# Design review: a nanobody against a bacterial S4 domain protein

The surface covered by this nanobody comprised a short strand, one face of a helix and neighbouring loops on a bacterial RNA-binding S4 domain-containing protein.

Target sequence: MPSTQPITEDYIKLDSFLKWQNLVDTGGAAKQMIQDGEIRVNGKIETRRGRKLVKGDKVTFKGKTLTVEI

Starting nanobody: ELQLVESGGGLVQAGGSLTVSCAASGDTPGIKVSKWSRQAPGKERELVAEIFRDGRTNYADTVKGRFTISRDNAKNTLYLQMNSLKPEDTAMYYCASLSRVSSDGDAVHWGQGTQVTVSG

The predicted pose of the binder on its target:
């Protein structure tokens, strides 16, 4: 099995990012928004609530683009 | 688990100053970013100020030059110094933290808020 490599760079999961940006109040609301295809990450629709975002990734919702700053 | 408690809100006259505080208690993992947001009645919560682990700060345009975010790592406390207050600064002020939980990814915590009311 491949070695266990810890994630050393900072990241935030997409559902947490939506809560951090105050776009939703709860993880459930974040999940619904993501699964409905309302969110793009780096230009592509993302439906996985656990998508890991790193510094510089771009998240788009309703035409607004936010850059991940962590 | 990290817990955030805001304090220091109150009634202040326009043109006055006020400092709000956010005490972090419990386990305090590596906090990457801390921030203050505010929500006025009938409005959406908006970012006020944030401070990153490396000391960089960011401010909403509406508060630049009047508000200062700072932290005291020895006390695990985040501050927002608010000067030259205006009635439009009236809001519930919330603190939040984003921390790295290495085995489980990230954690986002919000406080319950402290009310700031600026009378004209």
């Amino acid at each position: 099995m491949p070695s266990t490599q810890p994630i050393t760079e900072d990241y935030i999961k997409l559902d947490s990012f939506l809560k951090w940006q105050n776009l939703v109040d709860t993880g459930g609301a974040a999940k619904q928004m993501i699964q409905d295809g309302e969110i793009r990450v780096n230009g592509k629709i993302e439906t996985r609530r656990g998508r890991k975002l790193v510094k510089g990734d771009k998240v788009t919702f309703k035409g607004k683009t936010l850059t991940v700053e962590i | 688990e990290l817990q955030l408690v805001e304090s220091g809100g109150g009634l202040v006259q326009a043109g006055g100053s006020l400092t709000v505080s956010c005490a972090a208690s419990g386990d305090t993992p590596g906090i990457k970013v801390s921030k203050w947001s505010r929500q006025a009645p009938g409005k959406e919560r908006e970012l006020v100020a944030e401070i990153f682990r490396d000391g960089r700060t960011n401010y909403a345009d509406t508060v630049k030059g009047r508000f200062t975010i700072s932290r005291d790592n020895a006390k695990n406390t985040l501050y927002l110094q608010m000067n030259s207050l205006k009635p439009e600064d009236t809001a519930m002020y919330y603190c939040a933290s984003l921390s790295r939980v290495s085995s489980d990814g990230d954690a986002v915590h919000w406080g319950q808020g402290t009310q700031v009311t600026v009378s004209g």

Numbering is sequential along each chain and follows no antibody scheme. The target's strand supplied Y11, I12 and K13, its helix S16, K19 and W20, and its loops T8, E9, D10, N22, E69 and I70.

All structures and binding outcomes were predictions, untested by experiment. Each design was made from, and compared with, the best so far, called the template. Mutations were carried forward only where stated.

## The acidic loop and the strand

The first mutation was R to S at position 53 in CDR2, where arginine formed a salt bridge with target D10. Once it was introduced, the nanobody was predicted to bind neither more tightly nor more weakly. Serine made no lasting contact, suggesting that the bridge had contributed little.

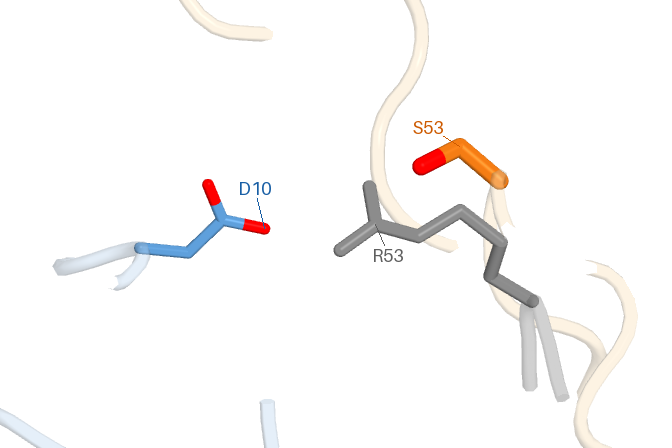
R to S at position 53 near target D10, with the old side chain gray, the new one orange and the target blue. Dashes in these pictures mark polar contacts in a single prediction; the description keeps to bonds found in a majority of the models.

In CDR3, D to L at position 106 replaced an aspartate that lay against target I12 and hydrogen-bonded to the K13 backbone. Predicted binding strength was higher than for the template, and this design took its place. Leucine contacted target D10, Y11 and I70, pairing backbone to backbone with Y11. Binder D104 gained a salt bridge to target K13, while binder K32 lost its hydrogen bond to target Y11. Nonpolar packing and pairing along the strand probably outweighed the lost bonds.

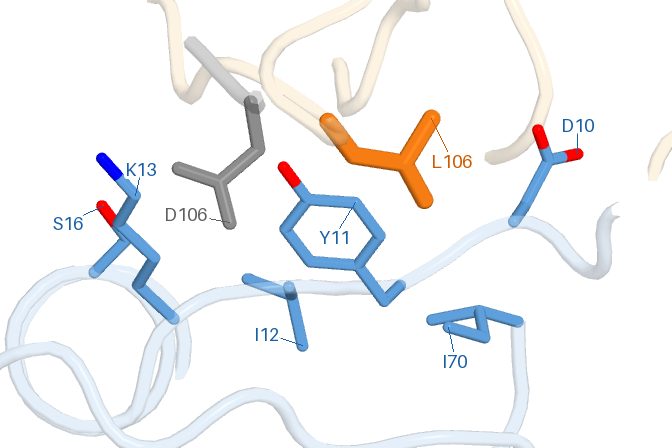
D to L at position 106, with target D10, Y11, I12, K13 and I70.

## The helix tryptophan and the strand edge

K to Y at position 35 changed a CDR1 lysine that rested against target W20 and hydrogen-bonded to its backbone. In the model, the variant looked like a far worse binder than the template. Tyrosine still touched W20, but the bond disappeared and the nanobody shifted. New contacts from binder E50 and F52 to that tryptophan apparently could not replace the lysine's bond.

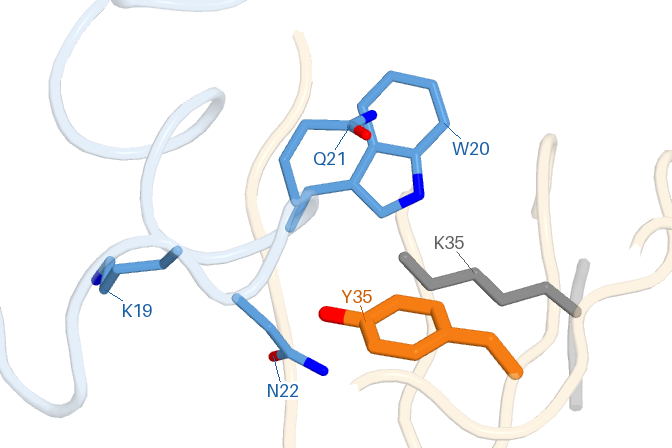
K to Y at position 35, with target K19, W20, Q21 and N22.

Nearby, V to G at position 33 removed another side chain lying against target W20. With glycine there, the nanobody became a weaker predicted binder. Only a glancing contact remained, so valine's nonpolar cover for the ring probably mattered.

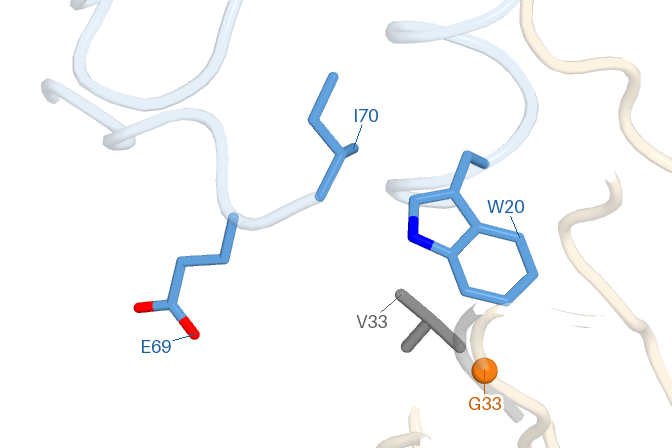
V to G at position 33, with target W20, E69 and I70.

G to L at position 105 added a side chain where glycine had made a backbone hydrogen bond to target Y11. Computed binding strength exceeded the template's, making this the new template. Leucine settled against target Y11 and K13, while binder D104 traded its salt bridge for packing and backbone pairing with that tyrosine. The aromatic ring and the lysine's hydrocarbon stem likely offered leucine a suitable surface.

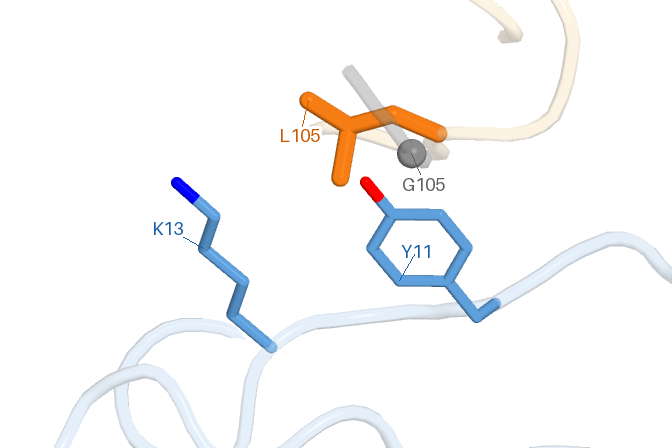
G to L at position 105, with target Y11 and K13.

The next design combined K to W at position 35 with D to V at position 104; the old residues touched and hydrogen-bonded to target W20 and Y11, respectively. It looked like a much worse binder in the prediction. Valine kept the backbone pairing and also reached target I7 and E9, whereas tryptophan met target W20 without a hydrogen bond. That loss was a plausible cause, though the mutations were not separated.

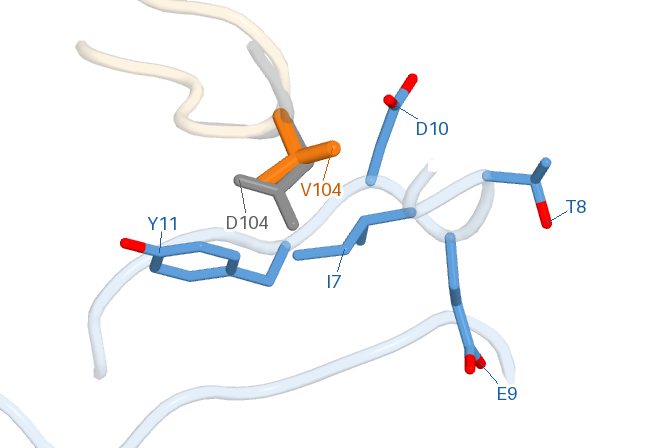
D to V at position 104, with target residues I7 through Y11.

## The hydrophobic patch and its rim

L to Y at position 98 altered a CDR3 leucine seated against target I12 and W20. Once tyrosine was introduced, predicted binding became far weaker. The nanobody could not be placed reliably, leaving no contacts to interpret. A larger ring with a polar tip may have fitted this nonpolar site poorly.

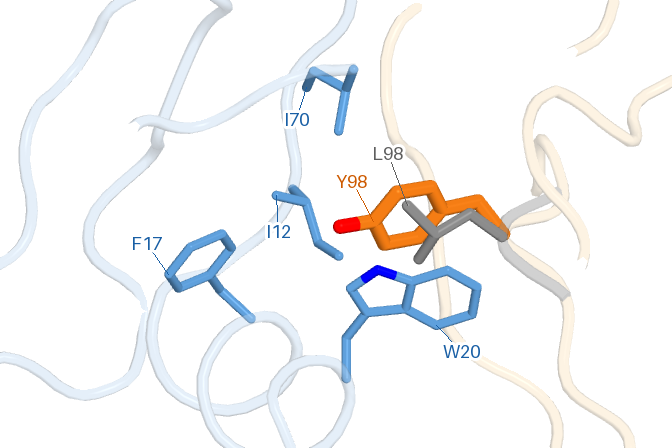
L to Y at position 98, with target I12, F17, W20 and I70.

K to G at position 35 removed the side chain that both touched target W20 and bonded to its backbone. Modelled binding strength fell far below the template's. Glycine hardly reached W20, and a new hydrogen bond from binder E50 did not compensate. Since both small and large replacements fared badly, the lysine's own interactions seemed important.

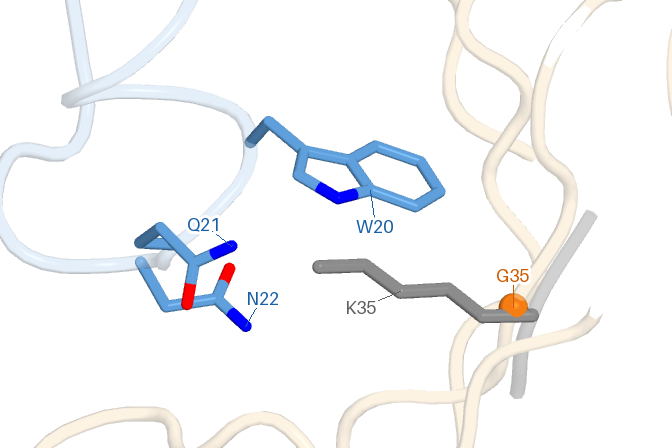
K to G at position 35, with target W20, Q21 and N22.

In CDR2, R to H at position 56 replaced an arginine that by then only grazed target E69. The variant looked like a far poorer binder in the model. Histidine found no stable partner, and the nanobody moved on the target. So faint an original contact did not explain the size of the drop.

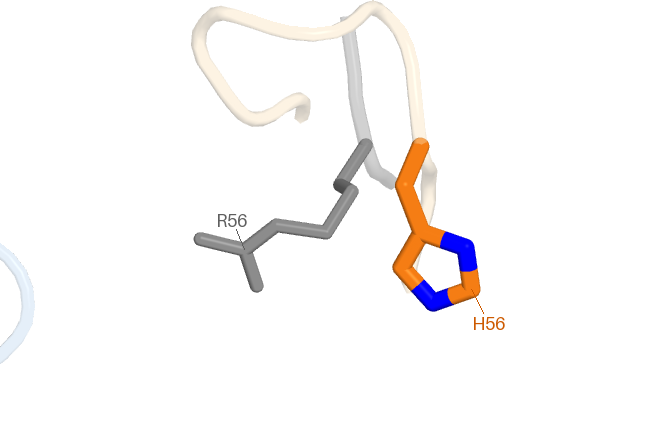
R to H at position 56, with the old binder overlaid on the new pose and no target residue near enough to draw.

V to M at position 33 put a longer side chain where valine met target W20. With this mutation, predicted binding became neither tighter nor weaker. Methionine kept the contact. Taken with the glycine result, this suggested a need for nonpolar packing with some freedom of shape.

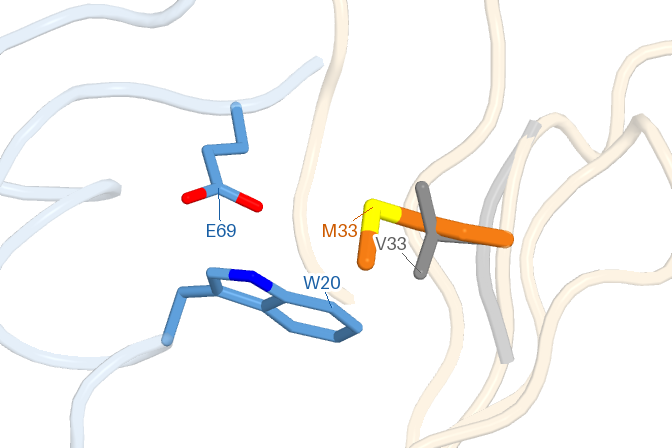
V to M at position 33, with target W20 and E69.

## The surfaces along CDR3

S to F at position 97 came with D to I at position 104. Serine had only brushed target W20, while aspartate lay against target Y11 and paired with its backbone. Predicted binding strength was lower than for the template. Phenylalanine still scarcely touched W20; isoleucine kept the Y11 interactions and added target I7 and E9. These contacts neither explained the decline nor singled out either mutation.

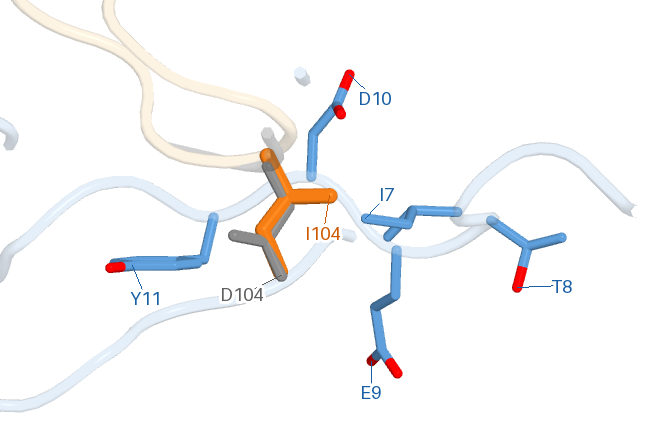
D to I at position 104, with target residues I7 through Y11.

Another design joined D to G at position 104, beside target Y11, with V to I at position 108, where valine touched target S16 and W20. It looked like a better binder in the prediction and became the template. Glycine gave up packing but preserved the backbone bond to Y11, and isoleucine extended its reach to target K19. Broader helix coverage, a more flexible loop or both could have helped.

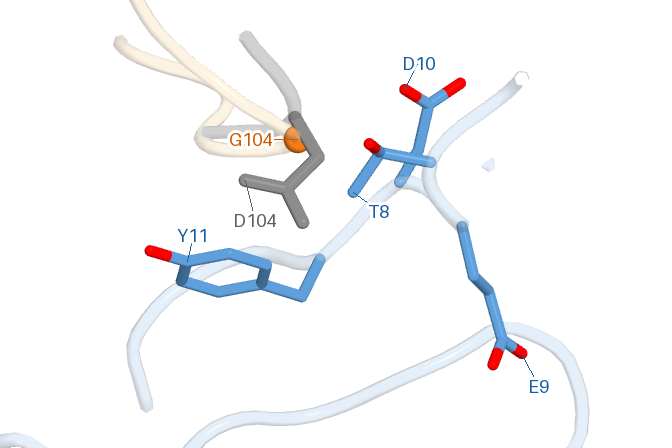
D to G at position 104, with target T8, E9, D10 and Y11.

S to P at position 103 changed a serine that skimmed target T8 and Y11. Once proline was in place, expected binding was about the same. It only brushed Y11, consistent with a peripheral position that tolerated a stiffer backbone.

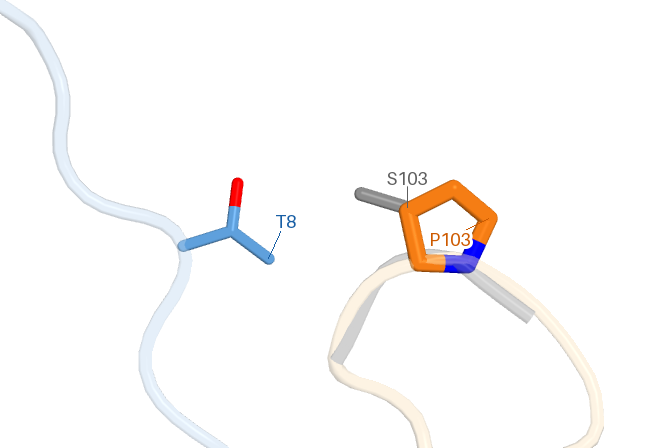
S to P at position 103, with target T8.

L to N at position 98 was paired with G to Y at position 104. Leucine had contacted target I12 and W20, and glycine the Y11 backbone. Computed binding strength was far below the template's, and no dependable binding arrangement emerged. Putting a polar amide into a hydrophobic patch was a likely cost, although the new tyrosine may also have contributed.

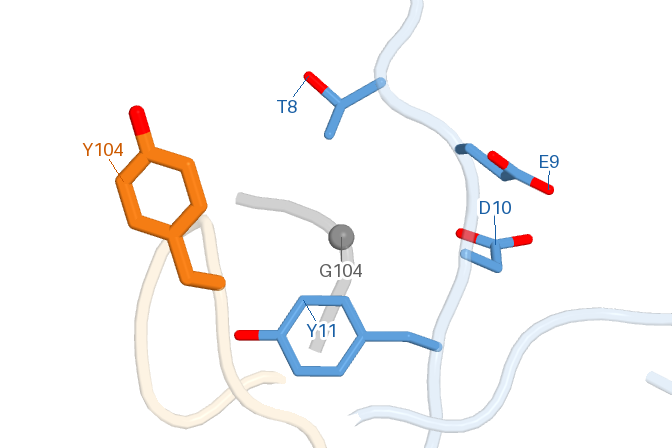
G to Y at position 104, overlaid on the earlier design's pose, with target T8 through Y11.

## The helix face and adjoining strand

I to Y at position 108 replaced the isoleucine spanning target S16, K19 and W20. The variant looked like a much worse predicted binder than the template. Its placement was uncertain, but a site that accepted valine and isoleucine may have lacked room for tyrosine.

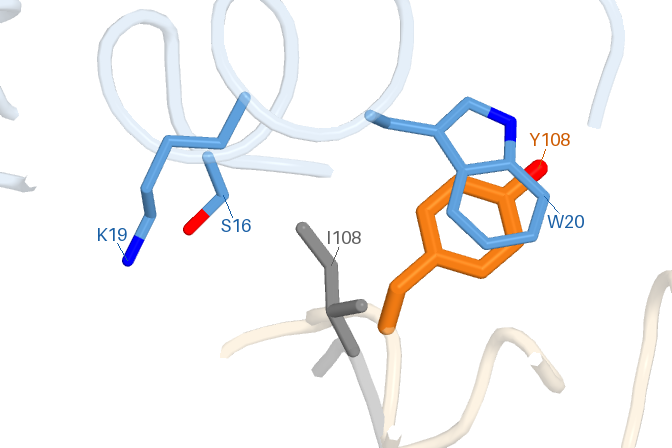
I to Y at position 108, overlaid on the earlier design's pose, with target S16, K19 and W20.

K to Y at position 35 recurred on the current template, where lysine still touched target W20 and bonded to its backbone. Once it was introduced, the nanobody again became a far weaker binder in the model. Tyrosine retained only the packing, and binder A96 lost contact with target W20. New hydrogen bonds from binder S37 and E50 apparently did not substitute for the lysine's.

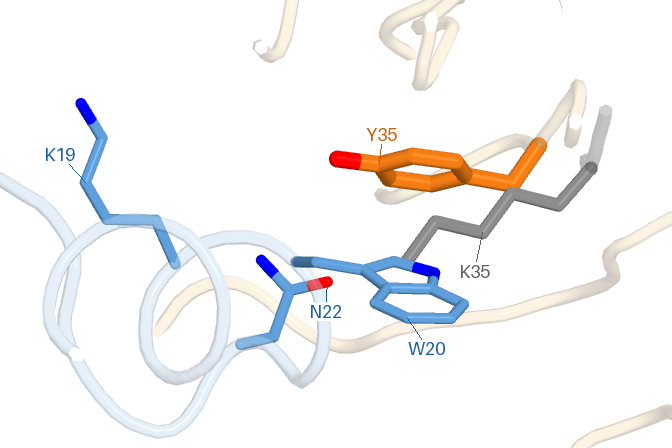
K to Y at position 35, with target K19, W20 and N22.

S to G at position 103 replaced the serine lightly touching target T8 and Y11. Predicted binding strength seemed level with the template's. Glycine remained just as peripheral, and a new hydrogen bond from binder R100 to the target T8 backbone brought no evident benefit.

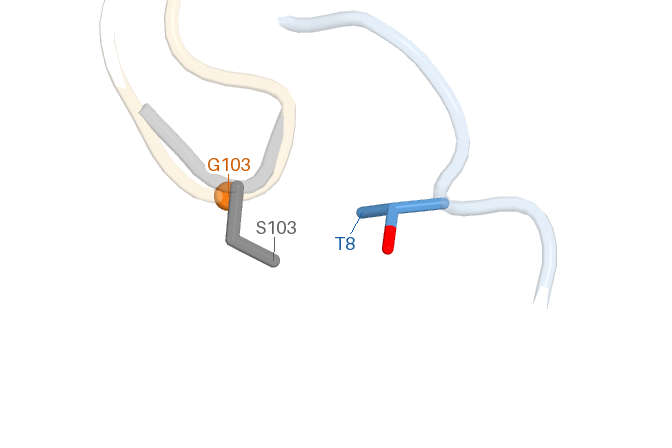
S to G at position 103, with target T8.

L to W at position 98 enlarged the residue facing target I12 and W20. As modelled, the variant looked like a far worse binder. Tryptophan kept both contacts and added target S16, F17 and I70, while binder I108 lost touch with target K19. Crowding may have cost more than the extra contacts returned.

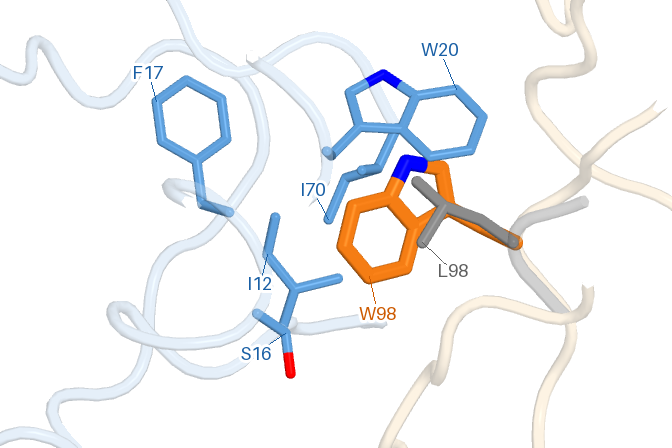
L to W at position 98, with target I12, S16, F17, W20 and I70.

L to F at position 106 changed the leucine lying against target D10, Y11 and I70. With phenylalanine introduced, predicted binding became much weaker. The backbone bond to Y11 survived, but packing remained only with D10. The flat ring probably could not fill the space as branched leucine had.

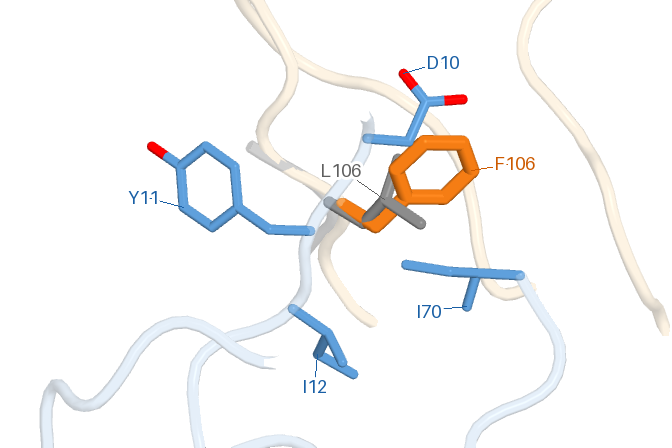
L to F at position 106, with target D10, Y11, I12 and I70.

## The whole interface

The best design carried D to G at position 104, G to L at position 105, D to L at position 106 and V to I at position 108. Its interface was modelled with confidence, and its predicted binding was far better than the starting nanobody's.

Final sequence: ELQLVESGGGLVQAGGSLTVSCAASGDTPGIKVSKWSRQAPGKERELVAEIFRDGRTNYADTVKGRFTISRDNAKNTLYLQMNSLKPEDTAMYYCASLSRVSSGLLAIHWGQGTQVTVSG

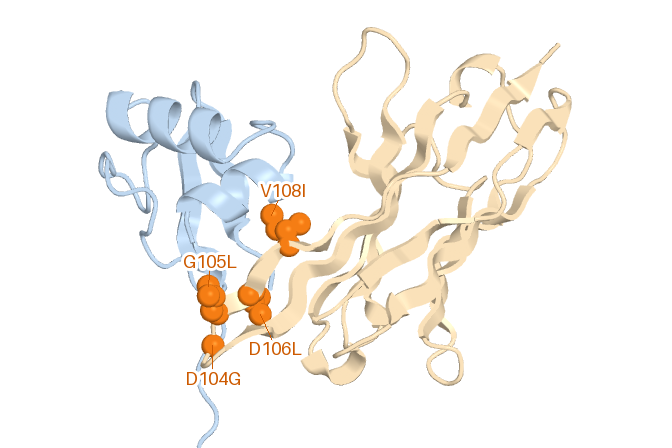
The final complex, with the target pale blue, the binder pale orange and side chains that differ from the start as orange spheres.

The predictions favored a binder that surrounded target W20 with aliphatic side chains and paired its CDR3 backbone with target Y11. At the helix, that meant lysine at position 35 for its hydrogen bond, valine or methionine at 33, leucine at 98 and isoleucine at 108, whose benefit was seen only together with glycine at 104. Along the strand, they favored leucines at 105 and 106. Positions 53 and 103 tolerated the mutations tried.

They disfavored replacing binder K35, glycine at 33, histidine at 56 despite that position's marginal contact, and aromatic residues at 98, 106 or 108. On this surface, side chains of fitting size and shape appeared to matter more than added bulk or extra contacts.